The target was the GdmH transporter: MKLRTGVAVAAVVALGWGEWLNRRWSGVLVRPGEGGSEAVVVLGYRNTGTTANLVNRWRVRAGLRSVSAGDGRATRVIFTGGATGAGASEARLMAGHARSVLGFDGTVLLEEESRTTWENVTNVIPLIEDADRIKIVSQPAHALKARAYLRRQRPDLAERLVPAADYRFGEWLLLKPLLALYGLWTLRRLHHDERRA

The starting nanobody, numbered sequentially rather than by an antibody scheme, was: EVQLVESGGGLVQPGGSLRLSCAASGFTLRYGKASWVRQAPGKGLEWIGRISVVGRTKYNPSLKSLVTISRDNSKNTLYLQMNSLRAEDTATYYCATDRLYVDGKDMNYWGQGTTVTVSS

Computed backbone of the complex, before any changes:
């Protein structure tokens, strides 16, 4: 009885911590903004198959739900990520999923040459620099890393970063604590690099 | 309206050089890949090359040493520089965009073409 109660409490605390930290990250380096044109940037994940994998399918869903309600003509969705090999790029596979499986009929642009998060940010700049609002979508820690990279590369564009819908309560509930651990590790390197600058 | 308009074609002597232009209106050219394609009289389409969103070029290996593709984003214009022209380069030259999605439709835009004649 007491051991099973202690394990249950620890599990609830870990799940709550995972939710809280991922939610917190989704709100960092953004500010409220409405109106004007919108660019939603969806970061790719390594994909070796001929269709979008589980992670990329989720990232497409997170990206499409980040599109503001109303006239879709003011919003462009950018899928970014290159090919792992001779096959289709991550961007193209995500766009195929958005169009063919999810039925998204809005404006889609592709950035197909990036191999790193830093390059994802660099290479989408020509596609987003005329947008009034910019959303960057991935899992919350990865999206925060990309927002920090945009601030380093183009502080003027980073001032246009607005919240995306990359965090949803209860989504991937059992994985959120692991995502939080991974995020702390990934973002620790980001803080380390900023101190050296 | 969305348009691609090629210009700069004409009569040129063998060994000469020519620069073709492709002006885009009604959309932003840098948002997609842009390509040059040609069609010699009585023949099929031959791909010349493309320029990506980030400015990286790729060429047909048989034409690689003779052509250069560039883009001026401020003029919304694509260029094709051709050197050492030969009679077999006589063709109608087209610019095209590839996989540009606008208003929920998969759209490829093609120009109407400009004719290059290489003759003595």
């Amino acid at each position: 009885m007491k051991l099973r109660t202690g394990v249950a409490v620890a599990a609830v605390v870990a799940l709550g911590w995972g939710e809280w930290l991922n939610r917190r990250w989704s709100g960092v380096l953004v500010r409220p903004g409405e109106g004007g044109s919108e660019a939603v940037v969806v970061l790719g994940y390594r994909n070796t198959g001929t269709t979008a994998n589980l992670v990329n399918r989720w990232r497409v869903r997170a990206g499409l739900r980040s599109v503001s309600a109303g006239d879709g003509r003011a919003t462009r969705v950018i899928f970014t990520g290159g090919a792992t090999g001779a096959g289709a790029s991550e961007a193209r596979l995500m766009a195929g999923h958005a169009r063919s499986v999810l039925g998204f009929d809005g404006t889609v642009l592709l950035e197909e040459e990036s191999r790193t998060t830093w390059e994802n940010v660099t290479n989408v700049i020509p596609l987003i620099e005329d947008a009034d609002r910019i959303k960057i979508v991935s899992q919350p820690a990865h999206a925060l890393k990309a927002r920090a990279y945009l601030r380093r590369q183009r502080p003027d564009l980073a001032e246009r970063l607005v919240p995306a819908a990359d965090y949803r309560f209860g989504e991937w509930l059992l994985l959120k604590p692991l995502l939080a651990l991974y995020g702390l590790w990934t973002l620790r390197r980001l803080h380390h690099d900023e101190r050296r600058a | 309206e969305v348009q691609l308009v090629e210009s700069g074609g004409g009569l040129v002597q063998p060994g000469g050089s020519l620069r073709l232009s492709c002006a885009a209106s009604g959309f932003t050219l840098r948002y997609g890949k842009a390509s040059w394609v040609r069609q010699a009289p009585g023949k099929g389409l031959e791909w010349i090359g493309r320029i990506s969103v980030v400015g990286r070029t790729k060429y047909n290996p048989s034409l690689k040493s003779l052509v250069t593709i560039s883009r001026d984003n401020s003029k919304n214009t694509l260029y094709l520089q051709m050197n050492s022209l030969r009679a077999e380069d006589t063709a109608t030259y087209y610019c095209a965009t590839d996989r540009l999605y606008v208003d929920g439709k998969d759209m490829n835009y093609w120009g109407q073409g400009t004719t290059v004649t290489v003759s003595s």

All structures and outcomes below were computed, and none was confirmed by experiment.

## Round 1: Y31W and V54A

With Y31W in CDR1 and V54A in CDR2, predicted affinity rose. Binder Tyr31 had hydrogen-bonded to target Arg76 and Asp130 and rested on Leu109 and Leu127; tryptophan instead lay against Arg76 and Leu109. The smaller Ala54 still touched target Asn123, which gained a hydrogen bond from binder Arg56, while binder Asp98 formed a salt bridge with target Arg92. Neither replacement could be credited alone, and the pair became the parent for further changes.

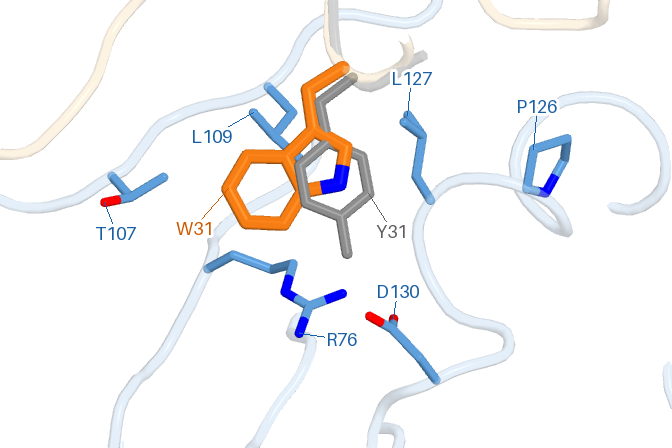
Y31W is shown with the old side chain gray, the new one orange and target residues, including Arg76, Leu109 and Asp130, blue. Throughout, dashed lines are the polar contacts of just the one model drawn; the discussion ignores those that don't recur across predictions.

## Round 2: A54D

A54D brought a large predicted loss. Alanine had sat against target Asn123, whereas the aspartate variant could not be placed reliably. A carboxylate was probably unwelcome so near target Glu113.

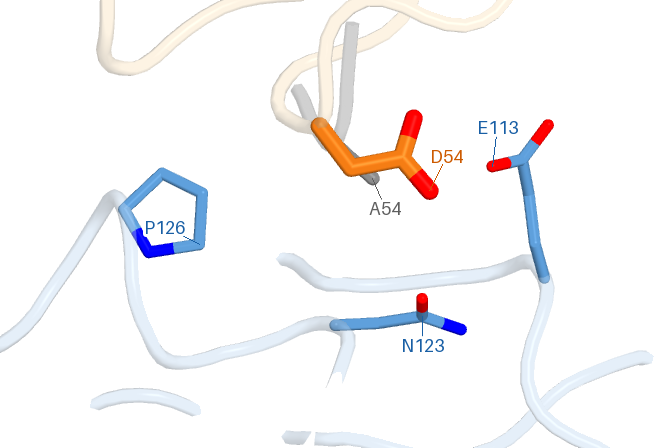
A54D is laid onto the parent's pose beside target Glu113, Asn123 and Pro126.

## Round 3: V53N and V102Y

Combining V53N with V102Y in CDR3 made predicted affinity fall sharply. Binder Val53 had leaned on target Leu127, and Val102 had only grazed target Thr107. No dependable complex emerged to show which replacement mattered.

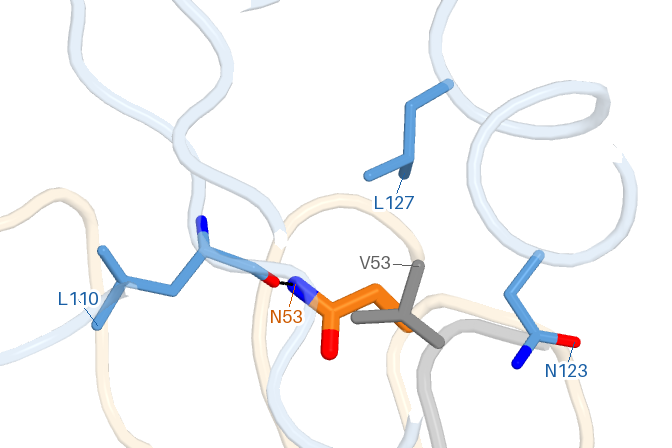
V53N appears with target Leu110, Asn123 and Leu127.

## Round 4: R56L and G104L

The variant carrying R56L and G104L was predicted to bind far more weakly, and its placement was uncertain. Leucine could reproduce neither binder Arg56's salt bridge to target Glu113 nor its hydrogen bond to Asn123. Binder Gly104 had bonded through its backbone to target Arg99 and Asp105, a close approach that a side chain may have obstructed.

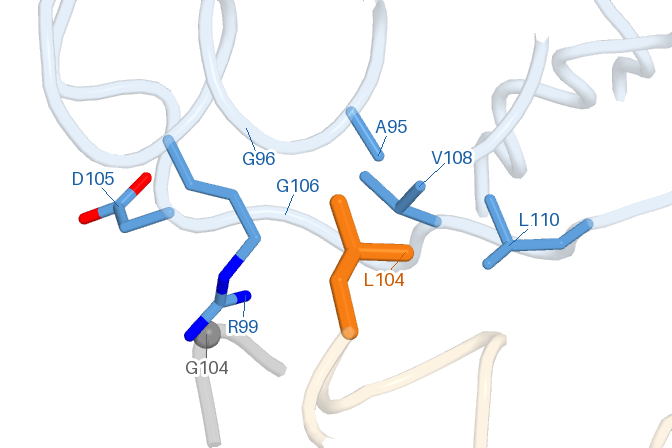
G104L is superimposed on the parent's pose near target Arg99, Asp105 and Gly106.

## Round 5: Y101R

Y101R lowered predicted affinity. In CDR3, Tyr101 had nestled against target Arg99 and Val108 and shared a backbone hydrogen bond with the latter. Arginine merely brushed target Arg99, perhaps because like charges repelled, and binder Asp98 lost its salt bridge to target Arg92.

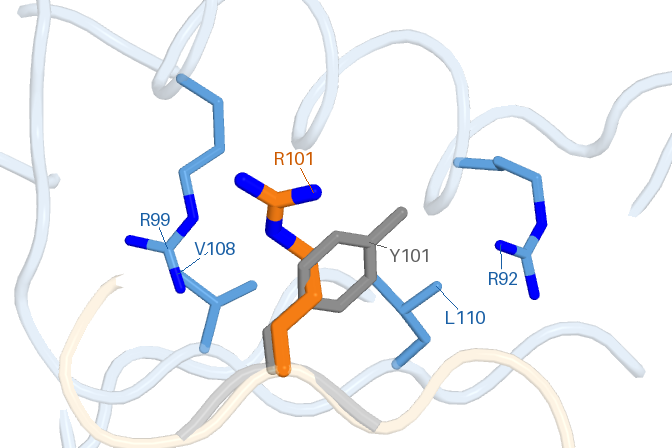
Y101R is drawn among target Arg92, Arg99 and Val108.

## Round 6: K33N and V53T

Together, K33N and V53T gave a predicted gain and were carried forward. Binder Lys33 had formed a salt bridge with target Glu112, which asparagine scarcely reached. Threonine, similar to valine in shape, preserved the contact with target Leu127. These contacts did not explain the improvement.

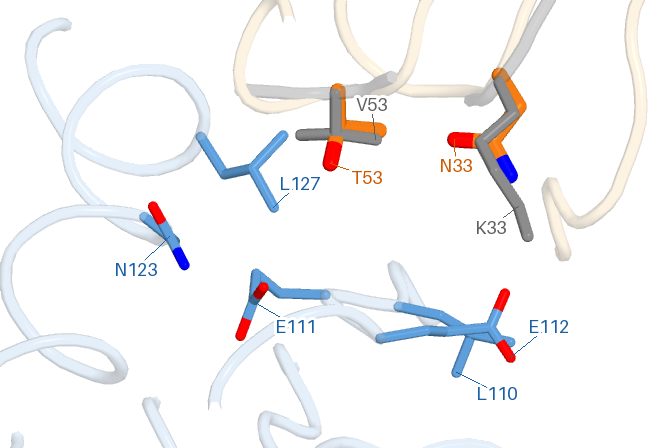
V53T and K33N are shown with target Glu112 and Leu127.

## Round 7: T53K

After T53K, predicted affinity fell. Lysine exchanged threonine's contact with target Leu127 for a hydrogen bond to the Leu110 backbone, and the binder shifted. Its Asp106 gained a salt bridge to target Arg92, but its Arg50 and Ser52 lost their bonds to target Glu113, and its Tyr101 left target Arg99. Accommodating the long side chain apparently cost more than it returned.

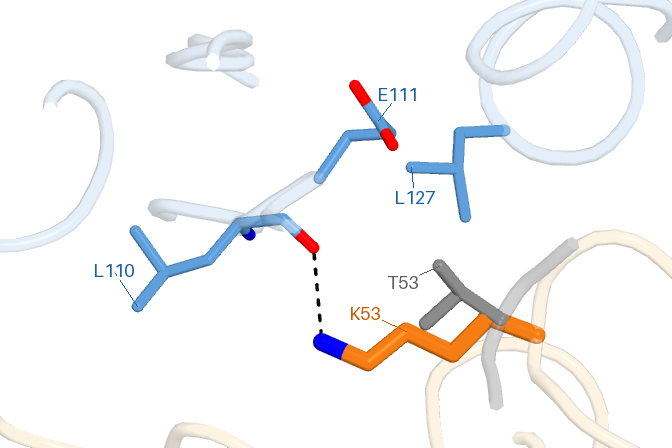
T53K appears beside target Leu110, Glu111 and Leu127.

## Round 8: A54H

The A54H variant was predicted to bind worse. Histidine retained alanine's contact with target Asn123 and added a hydrogen bond to Glu113. However, binder Ser52 lost its hydrogen bond to that glutamate, and binder Arg56 its bond to the asparagine, suggesting that the ring crowded its neighbours.

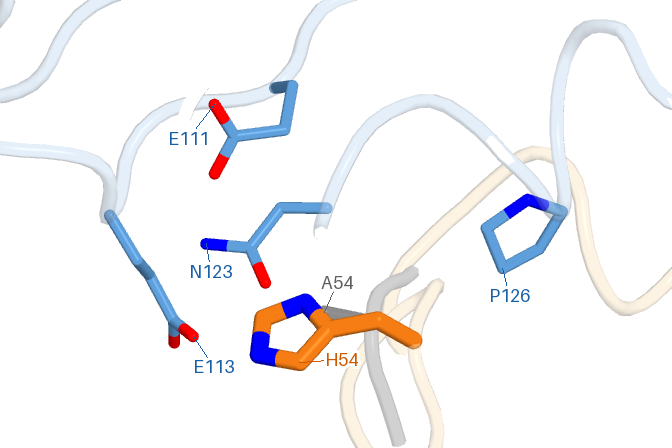
A54H is pictured with target Glu113 and Asn123.

## Round 9: W31M and A54S

Pairing W31M with A54S produced a large predicted loss and no trustworthy pose. Methionine removed the flat ring that had covered target Arg76 and Leu109, while serine added a hydroxyl beside target Asn123. Their effects could not be separated.

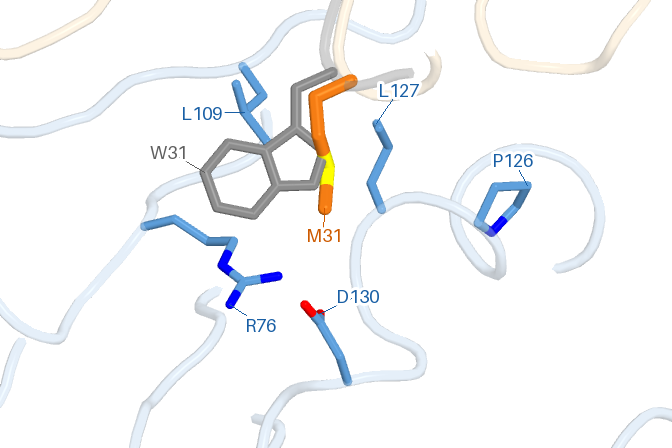
W31M is shown near target Arg76 and Leu109.

## Round 10: R99E and Y101F

Predicted affinity fell with R99E and Y101F. Binder Arg99 had formed a salt bridge with target Glu112 while pressing against the like-charged target Arg92. Glutamate paired with Arg92 instead, and phenylalanine kept tyrosine's contacts with target Arg99 and Val108. The contacts offered no clear reason for the decline.

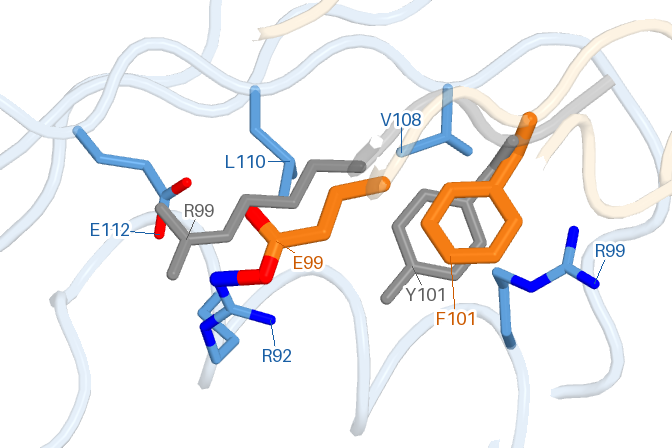
Y101F and R99E appear with target Arg92, Arg99, Val108 and Glu112.

## Round 11: R99G

With R99G, the nanobody was predicted to bind far more tightly, and it became the parent. Glycine gave up the salt bridge to target Glu112 and made only glancing contacts, but it removed a positive charge from beside target Arg92. Binder Asn33 now hydrogen-bonded to target Glu112, and binder Leu100 settled on target Leu109. Since charge reversal had not helped alongside Y101F, removing bulk probably mattered as well as relieving repulsion.

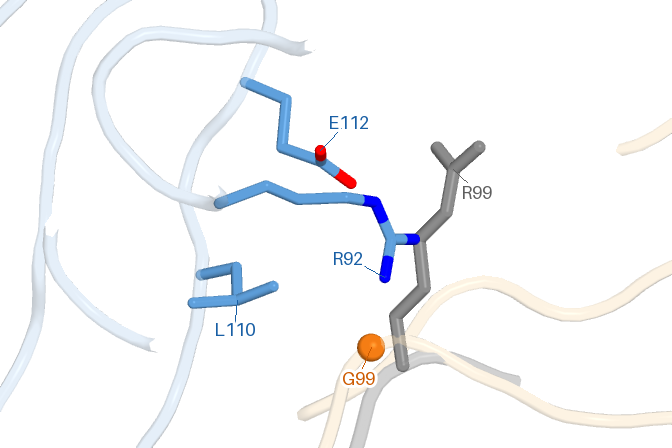
R99G is drawn beside target Arg92, Leu110 and Glu112.

## Round 12: R56Y and D103T

R56Y and D103T led to a predicted loss. Tyrosine kept binder Arg56's hydrogen bond to target Asn123 but could not replace its salt bridge to Glu113. Threonine lost the hydrogen bonds that binder Asp103 had made to target Thr107. Either sacrifice could have been responsible.

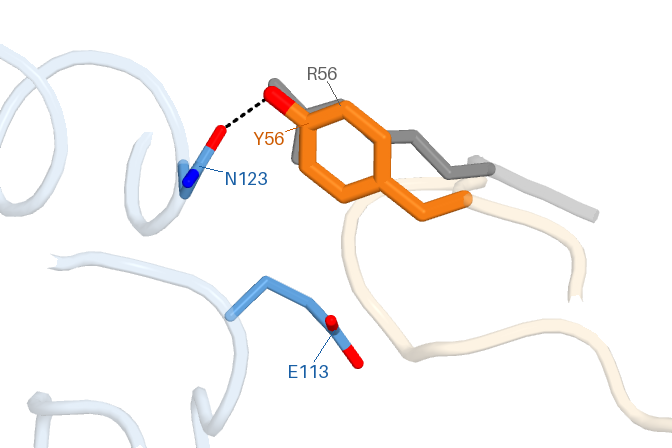
R56Y is shown with target Glu113 and Asn123.

## Round 13: D98Q and G104Y

Introducing D98Q and G104Y sent predicted affinity steeply down. Neutral glutamine lost binder Asp98's salt bridge to target Arg92 and found no lasting partner. Tyrosine lay against that arginine, abandoning binder Gly104's backbone bonds to target Arg99, Asp105 and Gly106. The binder moved, and its Asn33 and Leu100 also lost contacts.

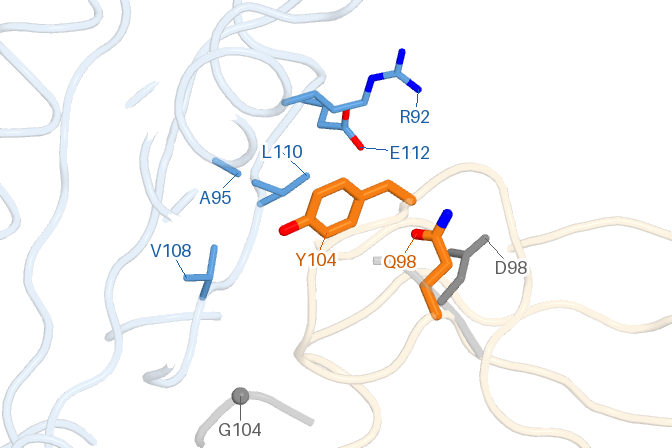
G104Y and D98Q appear near target Arg92 and Glu112, with the parent laid onto the new pose.

## Round 14: T53N and L100S

The combination of T53N and L100S was predicted to bind much worse. Both new residues hydrogen-bonded to the backbone of target Leu110 and kept their predecessors' contacts, with target Leu127 and Leu109 respectively. Yet binder Arg56 and Asp98 lost their salt bridges, for which the added hydrogen bonds seemingly could not compensate.

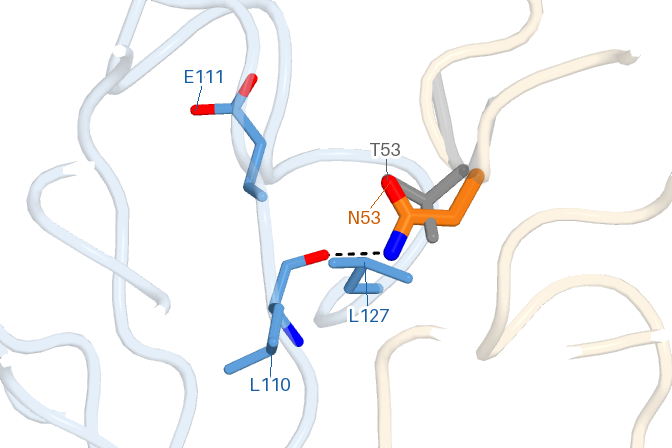
T53N is pictured beside target Leu110, Glu111 and Leu127.

## Round 15: S52R and G99E

S52R with G99E caused a large predicted loss, leaving the binding geometry unresolved. Binder Ser52 had hydrogen-bonded to target Glu113, and Gly99 had skimmed the target strand from Val108 to Leu110. Long, charged side chains may not have fitted at one or both sites.

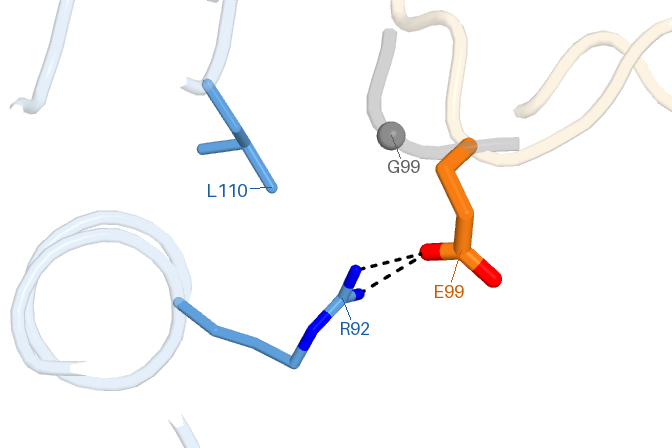
G99E is drawn with target Arg92 and Leu110.

## Round 16: T53I and R56K

When T53I accompanied R56K, predicted affinity fell sharply. Isoleucine extended threonine's contact with target Leu127 to Leu110 and Glu111. Lysine, despite its charge, kept neither arginine's salt bridge to target Glu113 nor its hydrogen bond to Asn123. Binder Lys58 took up a bridge to that glutamate, but binder Ser52, Asp103 and Gly104 lost hydrogen bonds, so even conservative replacements appeared to disturb the wider interface.

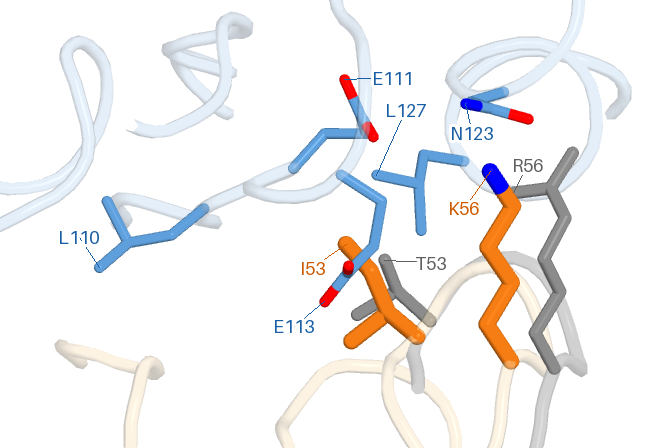
T53I and R56K appear among target Leu110, Glu113, Asn123 and Leu127.

## Round 17: W31E and G99D

A nanobody bearing W31E and G99D was predicted to bind far more weakly, and no convincing complex was obtained. Removing the ring from target Arg76 and Leu109, or filling the space that glycine had left near target Leu110, could each have contributed.

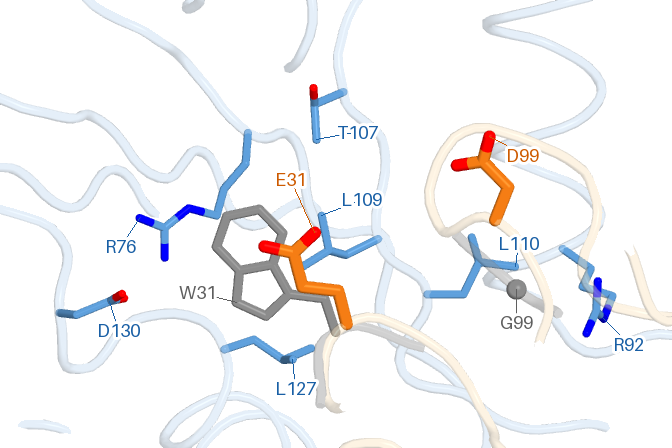
W31E and G99D are overlaid on the parent's pose near target Arg76, Arg92, Leu109 and Leu110.

## Round 18: W31D

W31D alone gave a predicted loss. Aspartate still touched target Leu109 and turned tryptophan's contact with Arg76 into a salt bridge, while binder Arg30 gained a bridge to target Glu129. A broad aromatic surface apparently suited this patch better than a complementary charge.

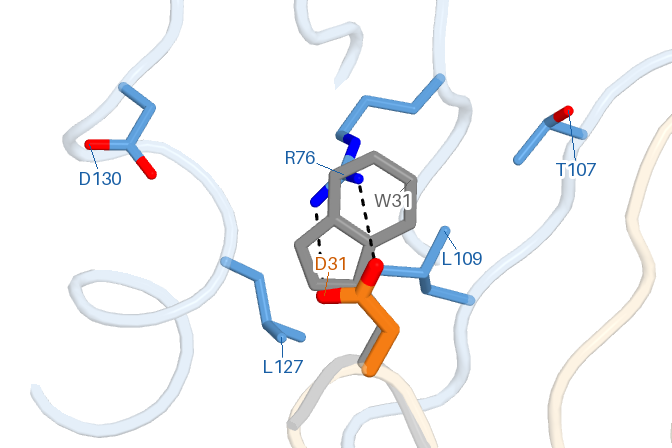
W31D is shown beside target Arg76 and Leu109.

## What the predictions favored

The best design carried Y31W, K33N, V53T, V54A and R99G, and was predicted to bind far better than the start.

Its sequence was: EVQLVESGGGLVQPGGSLRLSCAASGFTLRWGNASWVRQAPGKGLEWIGRISTAGRTKYNPSLKSLVTISRDNSKNTLYLQMNSLRAEDTATYYCATDGLYVDGKDMNYWGQGTTVTVSS

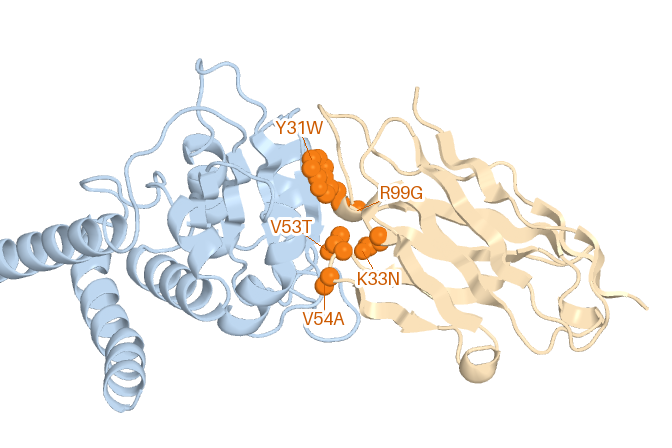
The final complex shows the target in pale blue, the binder in pale orange and side chains differing from the start as orange spheres.

In CDR1, the predictions favored an aromatic residue at position 31 over target Arg76 and Leu109, flanked by binder Arg30 and Asn33 bonding to target Asp130 and Glu112 respectively. In CDR2, they favored compact residues at 53 and 54 against target Leu127 and Asn123, with binder Arg50, Ser52 and Arg56 gathered around target Glu113.

In CDR3, the preferred arrangement had an acid at 98 for target Arg92, glycine at 99, leucine at 100 on target Leu109, and tyrosine at 101 against target Arg99 and Val108. Binder Asp103 and Gly104 hydrogen-bonded to the target loop from Asp105 to Thr107. Several of these preferences rested only on contacts or paired replacements.

The predictions argued against charge in place of the rings at binder positions 31 and 101, a long side chain at 53, bulk or acidity at 54, and side chains at 99 or 104. New hydrogen bonds or salt bridges often accompanied a predicted loss when established contacts were displaced.